# A minibinder at the sheet edge of a Streptomyces lytic polysaccharide monooxygenase

The binder covers a surface made mostly of β-strands on a lytic polysaccharide monooxygenase from an unclassified Streptomyces. An exposed strand offers backbone hydrogen bonds, with aromatic and aliphatic side chains alongside and charged groups at the margins.

Target sequence: MAQAVDGDQWTCHHASSASPNDKGGRDSYVTHMNPDNGDRAGMTFTASSEKVLQWNDSKDNVDFYANFYSGTKIVLTWHWNMEGREKDKTYDFDRPEGQKVQLEVTHWQPSKGGCMDKGGVT

Starting 74-residue minibinder: MIRFTENSIQFTIPVKSDEAFERIRRIVIEVFGKSDIQFLLERTPDGVTITVEDDEFARAIMSDDLERRLEEAV

Predicted starting complex, target first:
């Protein structure tokens, strides 16, 4: 089964920004979307609460990863799979301040595409 | 709210180097991530602690082969 190659229309939308309620923290989001049919899935990291929200409004099984860094080294990897159109889920992390946060949304095999943001900071 | 259940499996592998941590991390992603198994992997002073949501499938793939691969990665 083909992942996003010629003609695949999934697009990656991501950003991060200074958190208004957490000095030094940065909020982050990713959204991976199929514009042909409106299927989409994504994640949000909110620095003030250290929560990751994940959601899957697609028919696909989707994998979610969060990686937390101390300096340049990963110190925590979190993974959750959501079946298509499962109810939104949240996970509370309790991390030291100043860790970089990478969010990633990928599709189940054979999906080779995904959407990533590296700009979160706890 | 996502929470690991009281029946989750948690174990710690002694790790002394960044390279060993990354080898173990890759194995965990390969074995559990590809099998849709929920996990948390954290570097701690004692090594690396892995929490895996417990179900029949997770227990079935925790085999002697996985144990050997993890031991070789240390």

All structures and binding effects described here are computed, not measured. Each mutant is made from, and compared with, the working design, meaning the best so far. Substitutions are always in the binder, and every residue cited with a number above 60 belongs to the target.

## 1. Arg25→Val/Gly33→Ile

Both positions lie in the binder's first helix. Arg25 hydrogen-bonds to target Asn67 and Thr77 and leans on Ile74, while Gly33 grazes Asp63, Tyr65 and His79.

Predicted affinity falls sharply, and no reliable binding geometry emerges. Valine cannot supply arginine's hydrogen bonds, and isoleucine may crowd the target; either could be responsible.

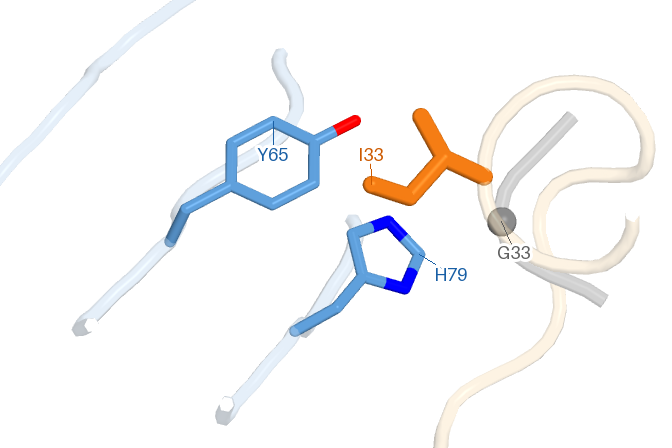
Gly33→Ile beside Tyr65 and His79, with the old side chain gray, the new one orange and target residues blue. Only one of the repeated predictions is pictured each time, with dashes for its possible hydrogen bonds; only those that persist from model to model count as bonds in the text.

## 2. Asp36→Asn/Gln38→Tyr/Leu40→Trp/Leu41→His

Loop residues Asp36 and Gln38 hydrogen-bond to target Asn81 and touch Trp108 and Trp80, respectively. In the binder's second strand, Leu40 rests on Leu76 and Trp78, and Leu41 pairs its backbone with Thr77.

The calculation strongly disfavors this mutant and leaves its placement uncertain. The new rings may be too bulky for closely paired strands.

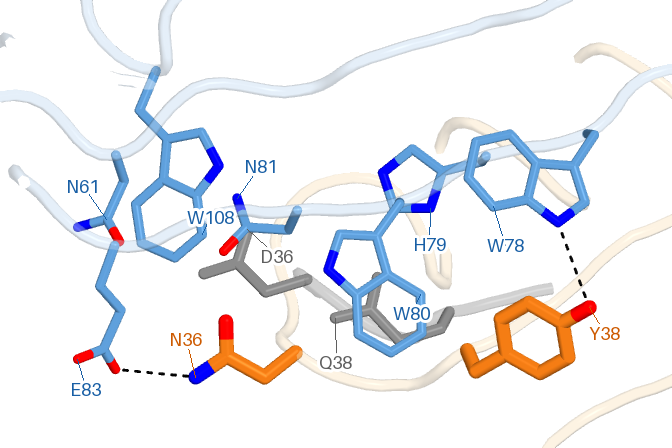
Asp36→Asn/Gln38→Tyr near target Trp78, Trp80, Asn81 and Trp108.

## 3. Arg25→Met/Ile37→Leu/Gln38→Arg/Leu40→Val

Arg25 bonds to target Asn67 and Thr77, the loop backbone at Ile37 to His79, and Gln38 to Asn81. Leu40 covers Leu76 and Trp78.

The mutant comes out far behind in the prediction, without a dependable complex. Losing Arg25's polar tip, as in mutant 1, is one possible cause among several.

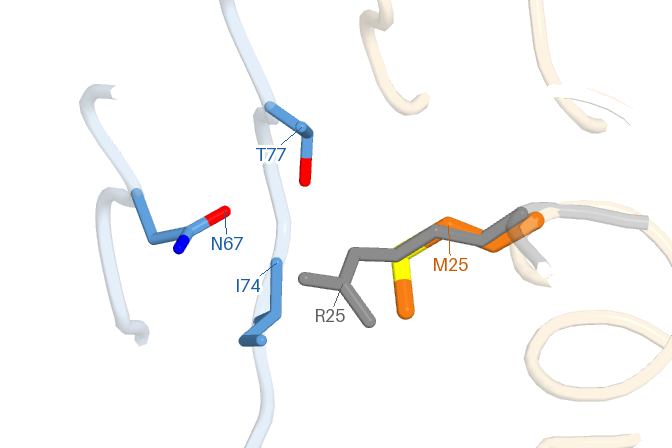
Arg25→Met, laid onto the earlier design's pose, with target Asn67, Ile74 and Thr77.

## 4. Met1→Ser/Phe21→Leu/Asp36→Met/Glu42→Trp

The terminal Met1 touches target Asp92, and Phe21 in the first helix meets Ile74. Asp36 bonds to Asn81, while Glu42 in the second strand forms a salt bridge with Arg95.

The predicted effect is strongly negative. The binder cannot be placed reliably, perhaps because both acidic side chains give way to groups unable to reproduce their polar interactions.

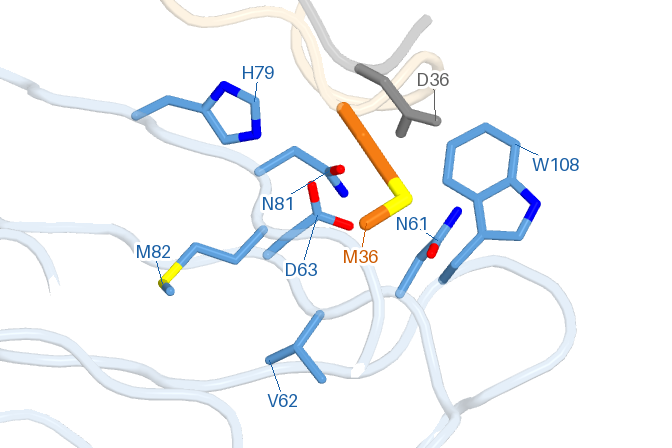
Asp36→Met, superimposed on the earlier pose, near target Asp63, Asn81 and Trp108.

## 5. Gly33→Ser/Ile37→Leu/Gln38→Met

Gly33 skims the target near Tyr65, and Ile37 bonds through its backbone to His79. Gln38 lies against Trp80 and hydrogen-bonds to the Asn81 backbone.

Predicted affinity falls. Ser33 remains peripheral and Leu37 keeps the backbone bond, but Met38 gives up Asn81 to lie among Trp78, Trp80 and Tyr91. Binder Ile2 also loses its backbone bond to Thr90. The added nonpolar contact apparently does not offset the other changes.

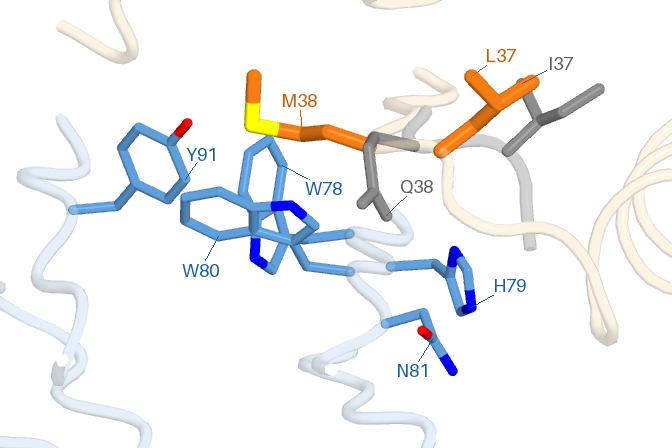
Ile37→Leu/Gln38→Met with target Trp78, His79, Trp80, Asn81 and Tyr91.

## 6. Phe4→Leu/Asp36→Asn/Leu41→Asn/Glu42→Lys

Phe4, in the N-terminal loop, contacts target Trp80. Asp36 bonds to Asn81, Leu41 pairs with Thr77, and Glu42 bridges to Arg95.

This combination is heavily disfavored by the calculation, which finds no trustworthy arrangement. Lysine could repel Arg95, and asparagine, a poor strand former, could loosen the pairing at position 41.

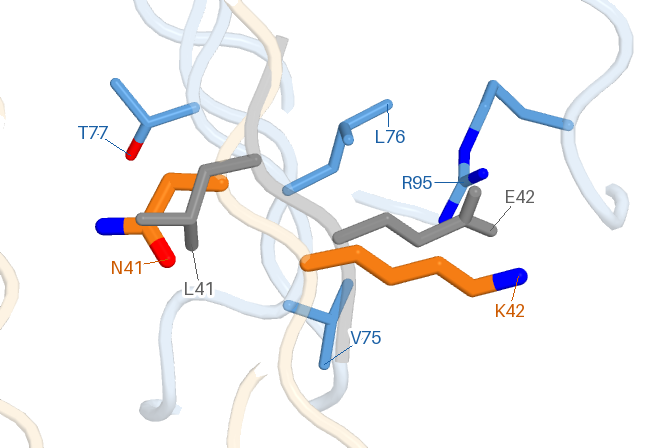
Leu41→Asn/Glu42→Lys opposite target Val75, Leu76, Thr77 and Arg95.

## 7. Met1→Leu/Phe4→Tyr/Asp36→Tyr

Met1 and Phe4 touch target Asp92 and Trp80, respectively. Asp36 bonds to Asn81 but sits near the similarly charged Asp63.

In the prediction, the mutant comes out behind. Tyr36 lies against Asp63 and Trp108 and bonds to Asn81 through its backbone, while Leu1 and Tyr4 make no lasting contact. A looser N-terminus may outweigh any relief of repulsion.

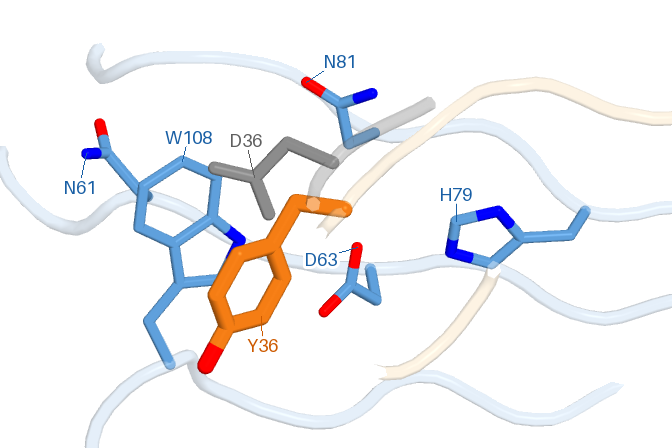
Asp36→Tyr among target Asp63, His79, Asn81 and Trp108.

## 8. Met1→Phe/Phe21→Leu/Gly33→Ser/Glu42→Arg

Met1 meets target Asp92, Phe21 covers Ile74, Gly33 brushes Tyr65, and Glu42 pairs with Arg95.

Predicted affinity drops steeply, and the binding mode is unresolved. An arginine facing Arg95 is a plausible liability, as is the smaller side chain over Ile74.

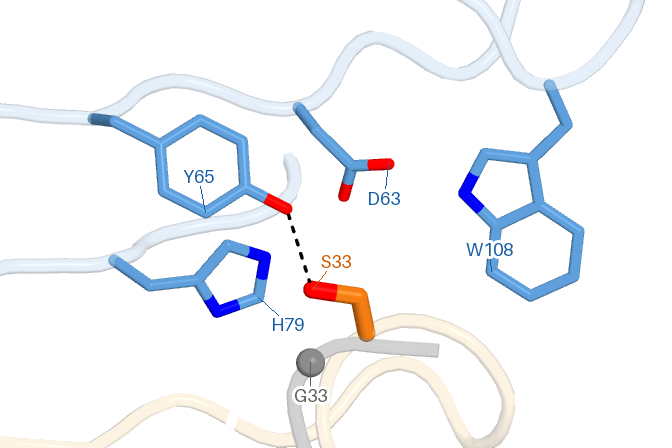
Gly33→Ser near target Asp63, Tyr65, His79 and Trp108.

## 9. Met1→Ile/Ile2→Met/Phe21→Tyr/Phe39→Gln

Met1 and Phe21 touch target Asp92 and Ile74, and Ile2 nestles among Trp78, Trp80 and Tyr91. Phe39, in the second strand, lies across Thr77 and His79 and pairs with the His79 backbone.

The predicted effect is large and negative, with no credible complex to inspect. Glutamine probably replaces Phe39's flat ring poorly, although its effect is not isolated.

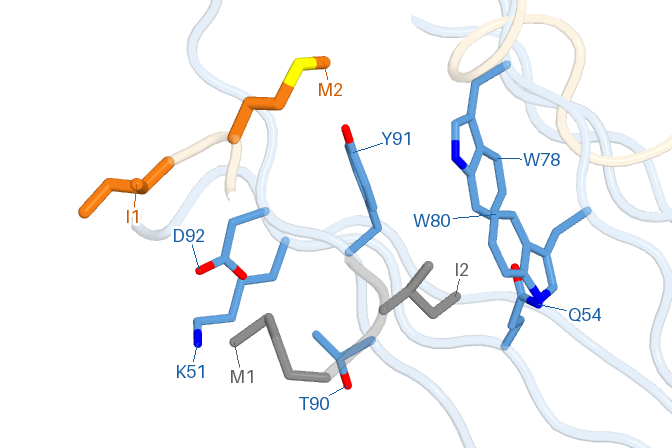
Met1→Ile/Ile2→Met, laid onto the earlier pose, with target Trp78, Trp80, Tyr91 and Asp92.

## 10. Phe4→Ile/Asp18→Glu/Phe39→Leu/Glu42→Asp

Phe4 rests on target Trp80, and Phe39 on Thr77 and His79. Asp18, in the first helix, forms a salt bridge with Lys73, as Glu42 does with Arg95.

The mutant finishes far behind in the prediction and has no well-defined position. Charges are conserved, so the lost rings or the altered reach of the acids may be responsible.

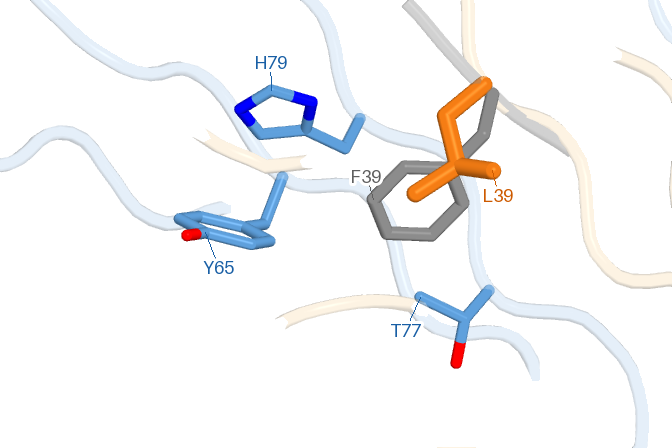
Phe39→Leu beside target Tyr65, Thr77 and His79.

## 11. Met1→Ala/Glu22→Phe/Ile29→Leu/Leu40→Ile

In the first helix, Glu22 grazes target Ile74 and Ile29 meets Tyr65. Met1 touches Asp92, and Leu40 covers Leu76 and Trp78.

The calculation disfavors these substitutions by a wide margin. Leu29 and Ile40 keep the same partners, Phe22 finds no steady one, Ala1 makes only glancing contact, and Ile2 releases Lys89 and Thr90. These shifts do not readily explain so large a loss.

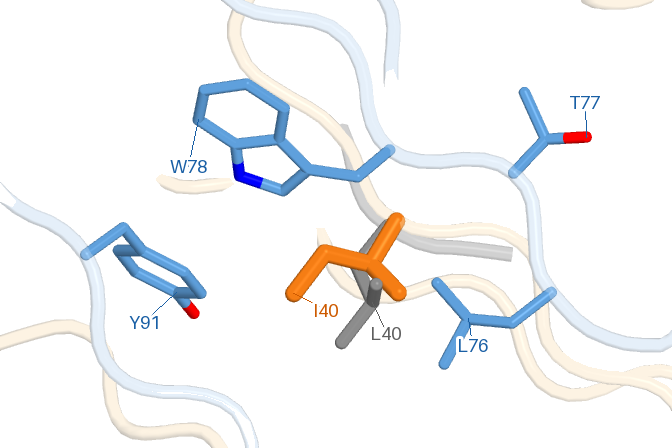
Leu40→Ile with target Leu76, Thr77, Trp78 and Tyr91.

## 12. Phe4→Tyr/Phe21→Met/Glu22→Arg/Phe39→Gln

Phe4 contacts target Trp80, and Phe39 spans Thr77 and His79. Phe21 sits on Ile74, which Glu22 only brushes.

Predicted affinity falls greatly, and no convincing binding mode remains. Phe39→Gln again accompanies a large loss, suggesting that the ring matters, though the other substitutions may contribute.

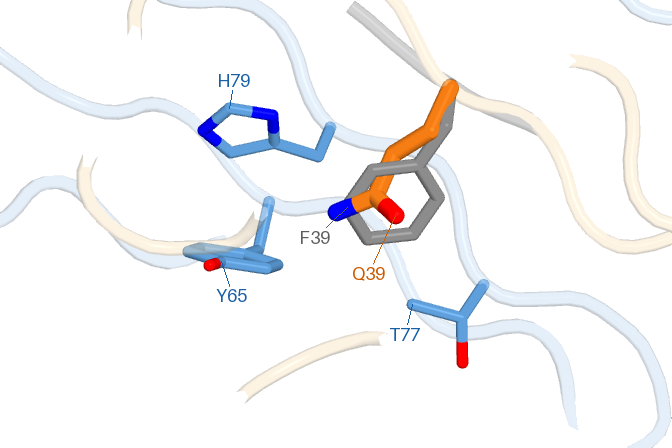
Phe39→Gln, superimposed on the earlier pose, with target Tyr65, Thr77 and His79.

## 13. Glu22→Arg/Leu41→Met/Glu42→Asp

Glu22 lies at the fringe of target Ile74, and Leu41 pairs with Thr77. Glu42 touches Leu76 while reaching Arg95.

The predicted effect is strongly negative. Arg22 settles on Ile74 and Met41 keeps the pairing, but Asp42, though still touching Leu76, loses the salt bridge. Aspartate is probably too short. Binder Arg43 also comes near Lys73, a possible source of repulsion.

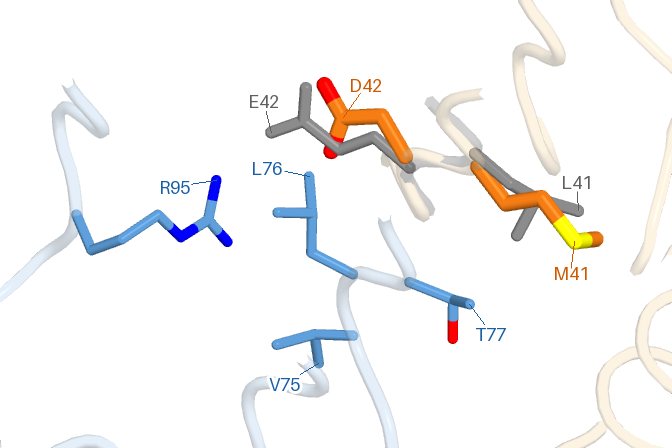
Leu41→Met/Glu42→Asp opposite target Leu76, Thr77 and Arg95.

## 14. Asp36→Gly/Leu41→Val

Asp36 bonds to target Asn81 and touches Trp108, with its charge close to Asp63. Leu41 pairs with Thr77.

Predicted affinity rises, and this mutant becomes the working design. Gly36 only skims the surface, and Val41 preserves the pairing. Binder Phe21 gains contact with Val75, and Arg25 now rests against Thr77. Ile2 loses its Thr90 bond here too, so that loss alone is unlikely to explain earlier setbacks.

Valine suits β-strands, and glycine may ease the loop's turn while removing repulsion. Neither is tested alone, and other neutral residues at position 36 appear in disfavored mutants.

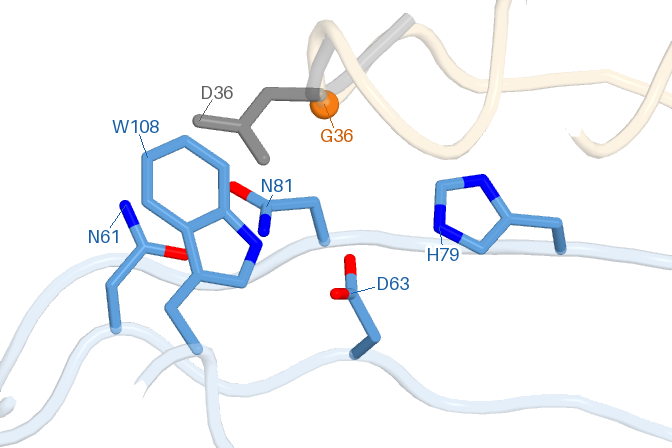
Asp36→Gly near target Asp63, His79, Asn81 and Trp108.

## 15. Val15→Ile/Ser35→Asn/Gln38→Pro

Loop residue Val15 has no steady partner, and Ser35, ending the first helix, grazes target Trp108. Gln38 contacts Trp80 and bonds to Asn81.

The calculation favors this mutant, and its substitutions are carried forward. Ile15 and Asn35 add no contacts. Pro38 keeps Trp80 but gives up Asn81, and neighboring Phe39 now reaches Tyr65. Unlike tyrosine, arginine or methionine, proline restricts the backbone, which may hold the loop in a shape suited to pairing.

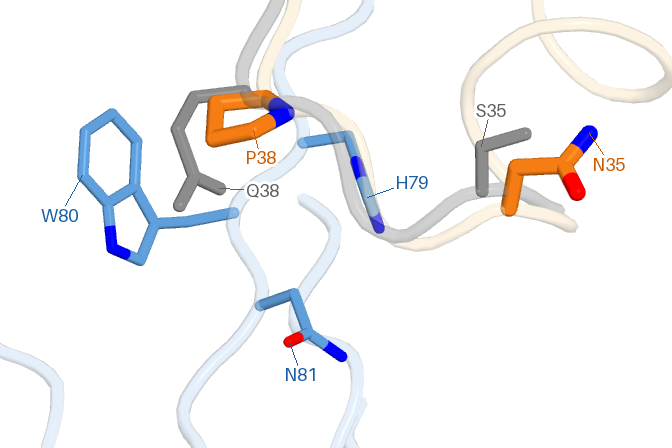
Ser35→Asn/Gln38→Pro with target His79, Trp80 and Asn81.

## 16. Met1→Asn/Pro45→Glu/Asp54→Tyr/Phe57→Lys

Met1 now only brushes target Asp92. The binder's loop residues Pro45 and Asp54, and Phe57 in its second helix, have no lasting target contact.

The mutant comes out ahead in the prediction and becomes the working design. Asn1 hydrogen-bonds to Thr90 and Asp92, the other new residues stay off the interface, and Leu40 loses Trp78. A better-anchored N-terminus is a likely reason, although the remaining substitutions could act through the fold.

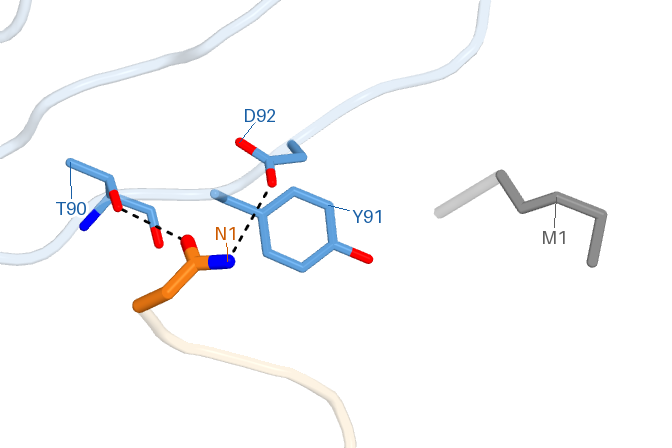
Met1→Asn beside target Thr90, Tyr91 and Asp92, with the old binder laid onto the new pose.

## 17. Arg3→Glu/Val41→Glu/Glu42→Arg

Arg3, in the N-terminal loop, lightly touches target Trp80 and Tyr91. Val41 both pairs with and rests against Thr77, and Glu42 bridges to Arg95.

Predicted affinity falls sharply. Glu41 retains just the backbone pairing, Arg42 puts positive charge beside Arg95, and Glu3 has no steady partner. Asn1 and Ile2 also lose contacts. Turning the salt bridge into a repulsion is a probable contributor, consistent with every other mutant at position 42.

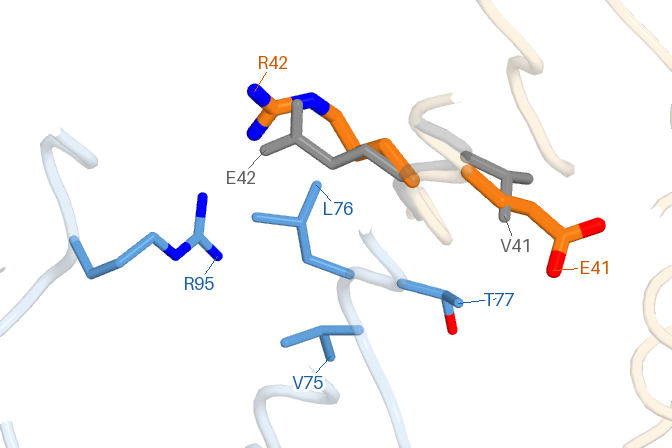
Val41→Glu/Glu42→Arg facing target Leu76, Thr77 and Arg95.

## 18. Ile2→Val/Phe39→Leu/Leu40→Gly

Ile2 contacts target Trp80, Lys89 and Tyr91 and pairs with Thr90. Phe39 spans Tyr65, Thr77 and His79, and Leu40 covers Leu76.

The predicted effect is heavily negative. Val2 moves to Leu76 and Phe93, Leu39 retains only His79, and Gly40 scarcely meets the target. Binder Phe4 also leaves Trp80. The smaller side chains probably bury too little surface, and glycine may weaken the strand.

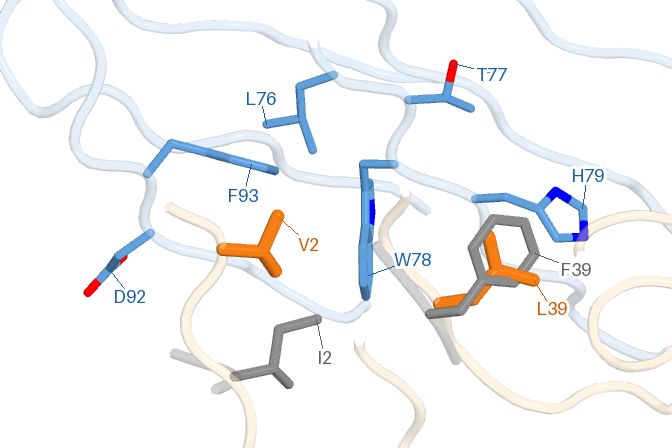
Ile2→Val/Phe39→Leu near target Leu76, His79 and Phe93, with the old binder laid onto the new pose.

## What the target asks of a binder

The best design is mutant 16, which comes out far ahead of the start in the prediction. It carries Met1→Asn/Val15→Ile/Ser35→Asn/Asp36→Gly/Gln38→Pro/Leu41→Val/Pro45→Glu/Asp54→Tyr/Phe57→Lys, and its interface is modelled with confidence.

Final sequence: NIRFTENSIQFTIPIKSDEAFERIRRIVIEVFGKNGIPFLVERTEDGVTITVEYDEKARAIMSDDLERRLEEAV

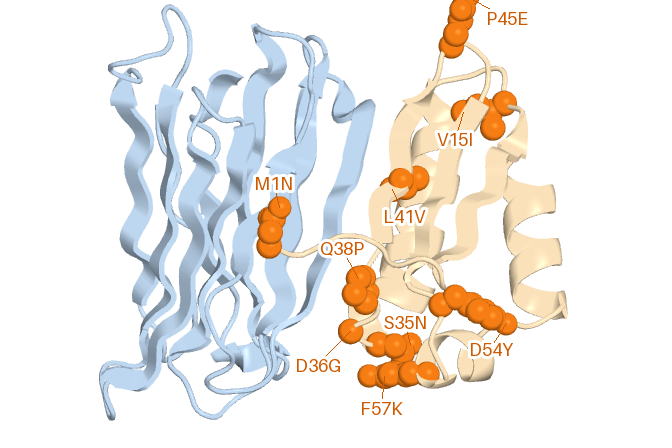
The final complex, with the target pale blue, the binder pale orange and side chains that differ from the start as orange spheres.

The predictions favor a binder that extends the target's sheet, pairing the backbones of positions 39, 41 and 43 with target His79, Thr77 and Val75. Along that strand they favor aromatic Phe39, hydrophobic Leu40, β-branched Val41 and an acid at 42 long enough to reach Arg95. Gly36 and Pro38 suit the preceding loop.

The favored helix keeps Asp18 against target Lys73, Phe21 over Ile74 and Val75, Arg25 bonded to Thr77, and Ile29 on Tyr65. At the N-terminus, polar Asn1 supplies hydrogen bonds while hydrophobic Ile2 and Phe4 cover Trp80 and Tyr91.

Because substitutions always come in groups, each preference is an inference. With that caution, the predictions argue against shortening or reversing the acid at 42, removing the ring at 39, replacing Arg25, or trimming the hydrophobic side chains at 2 and 40.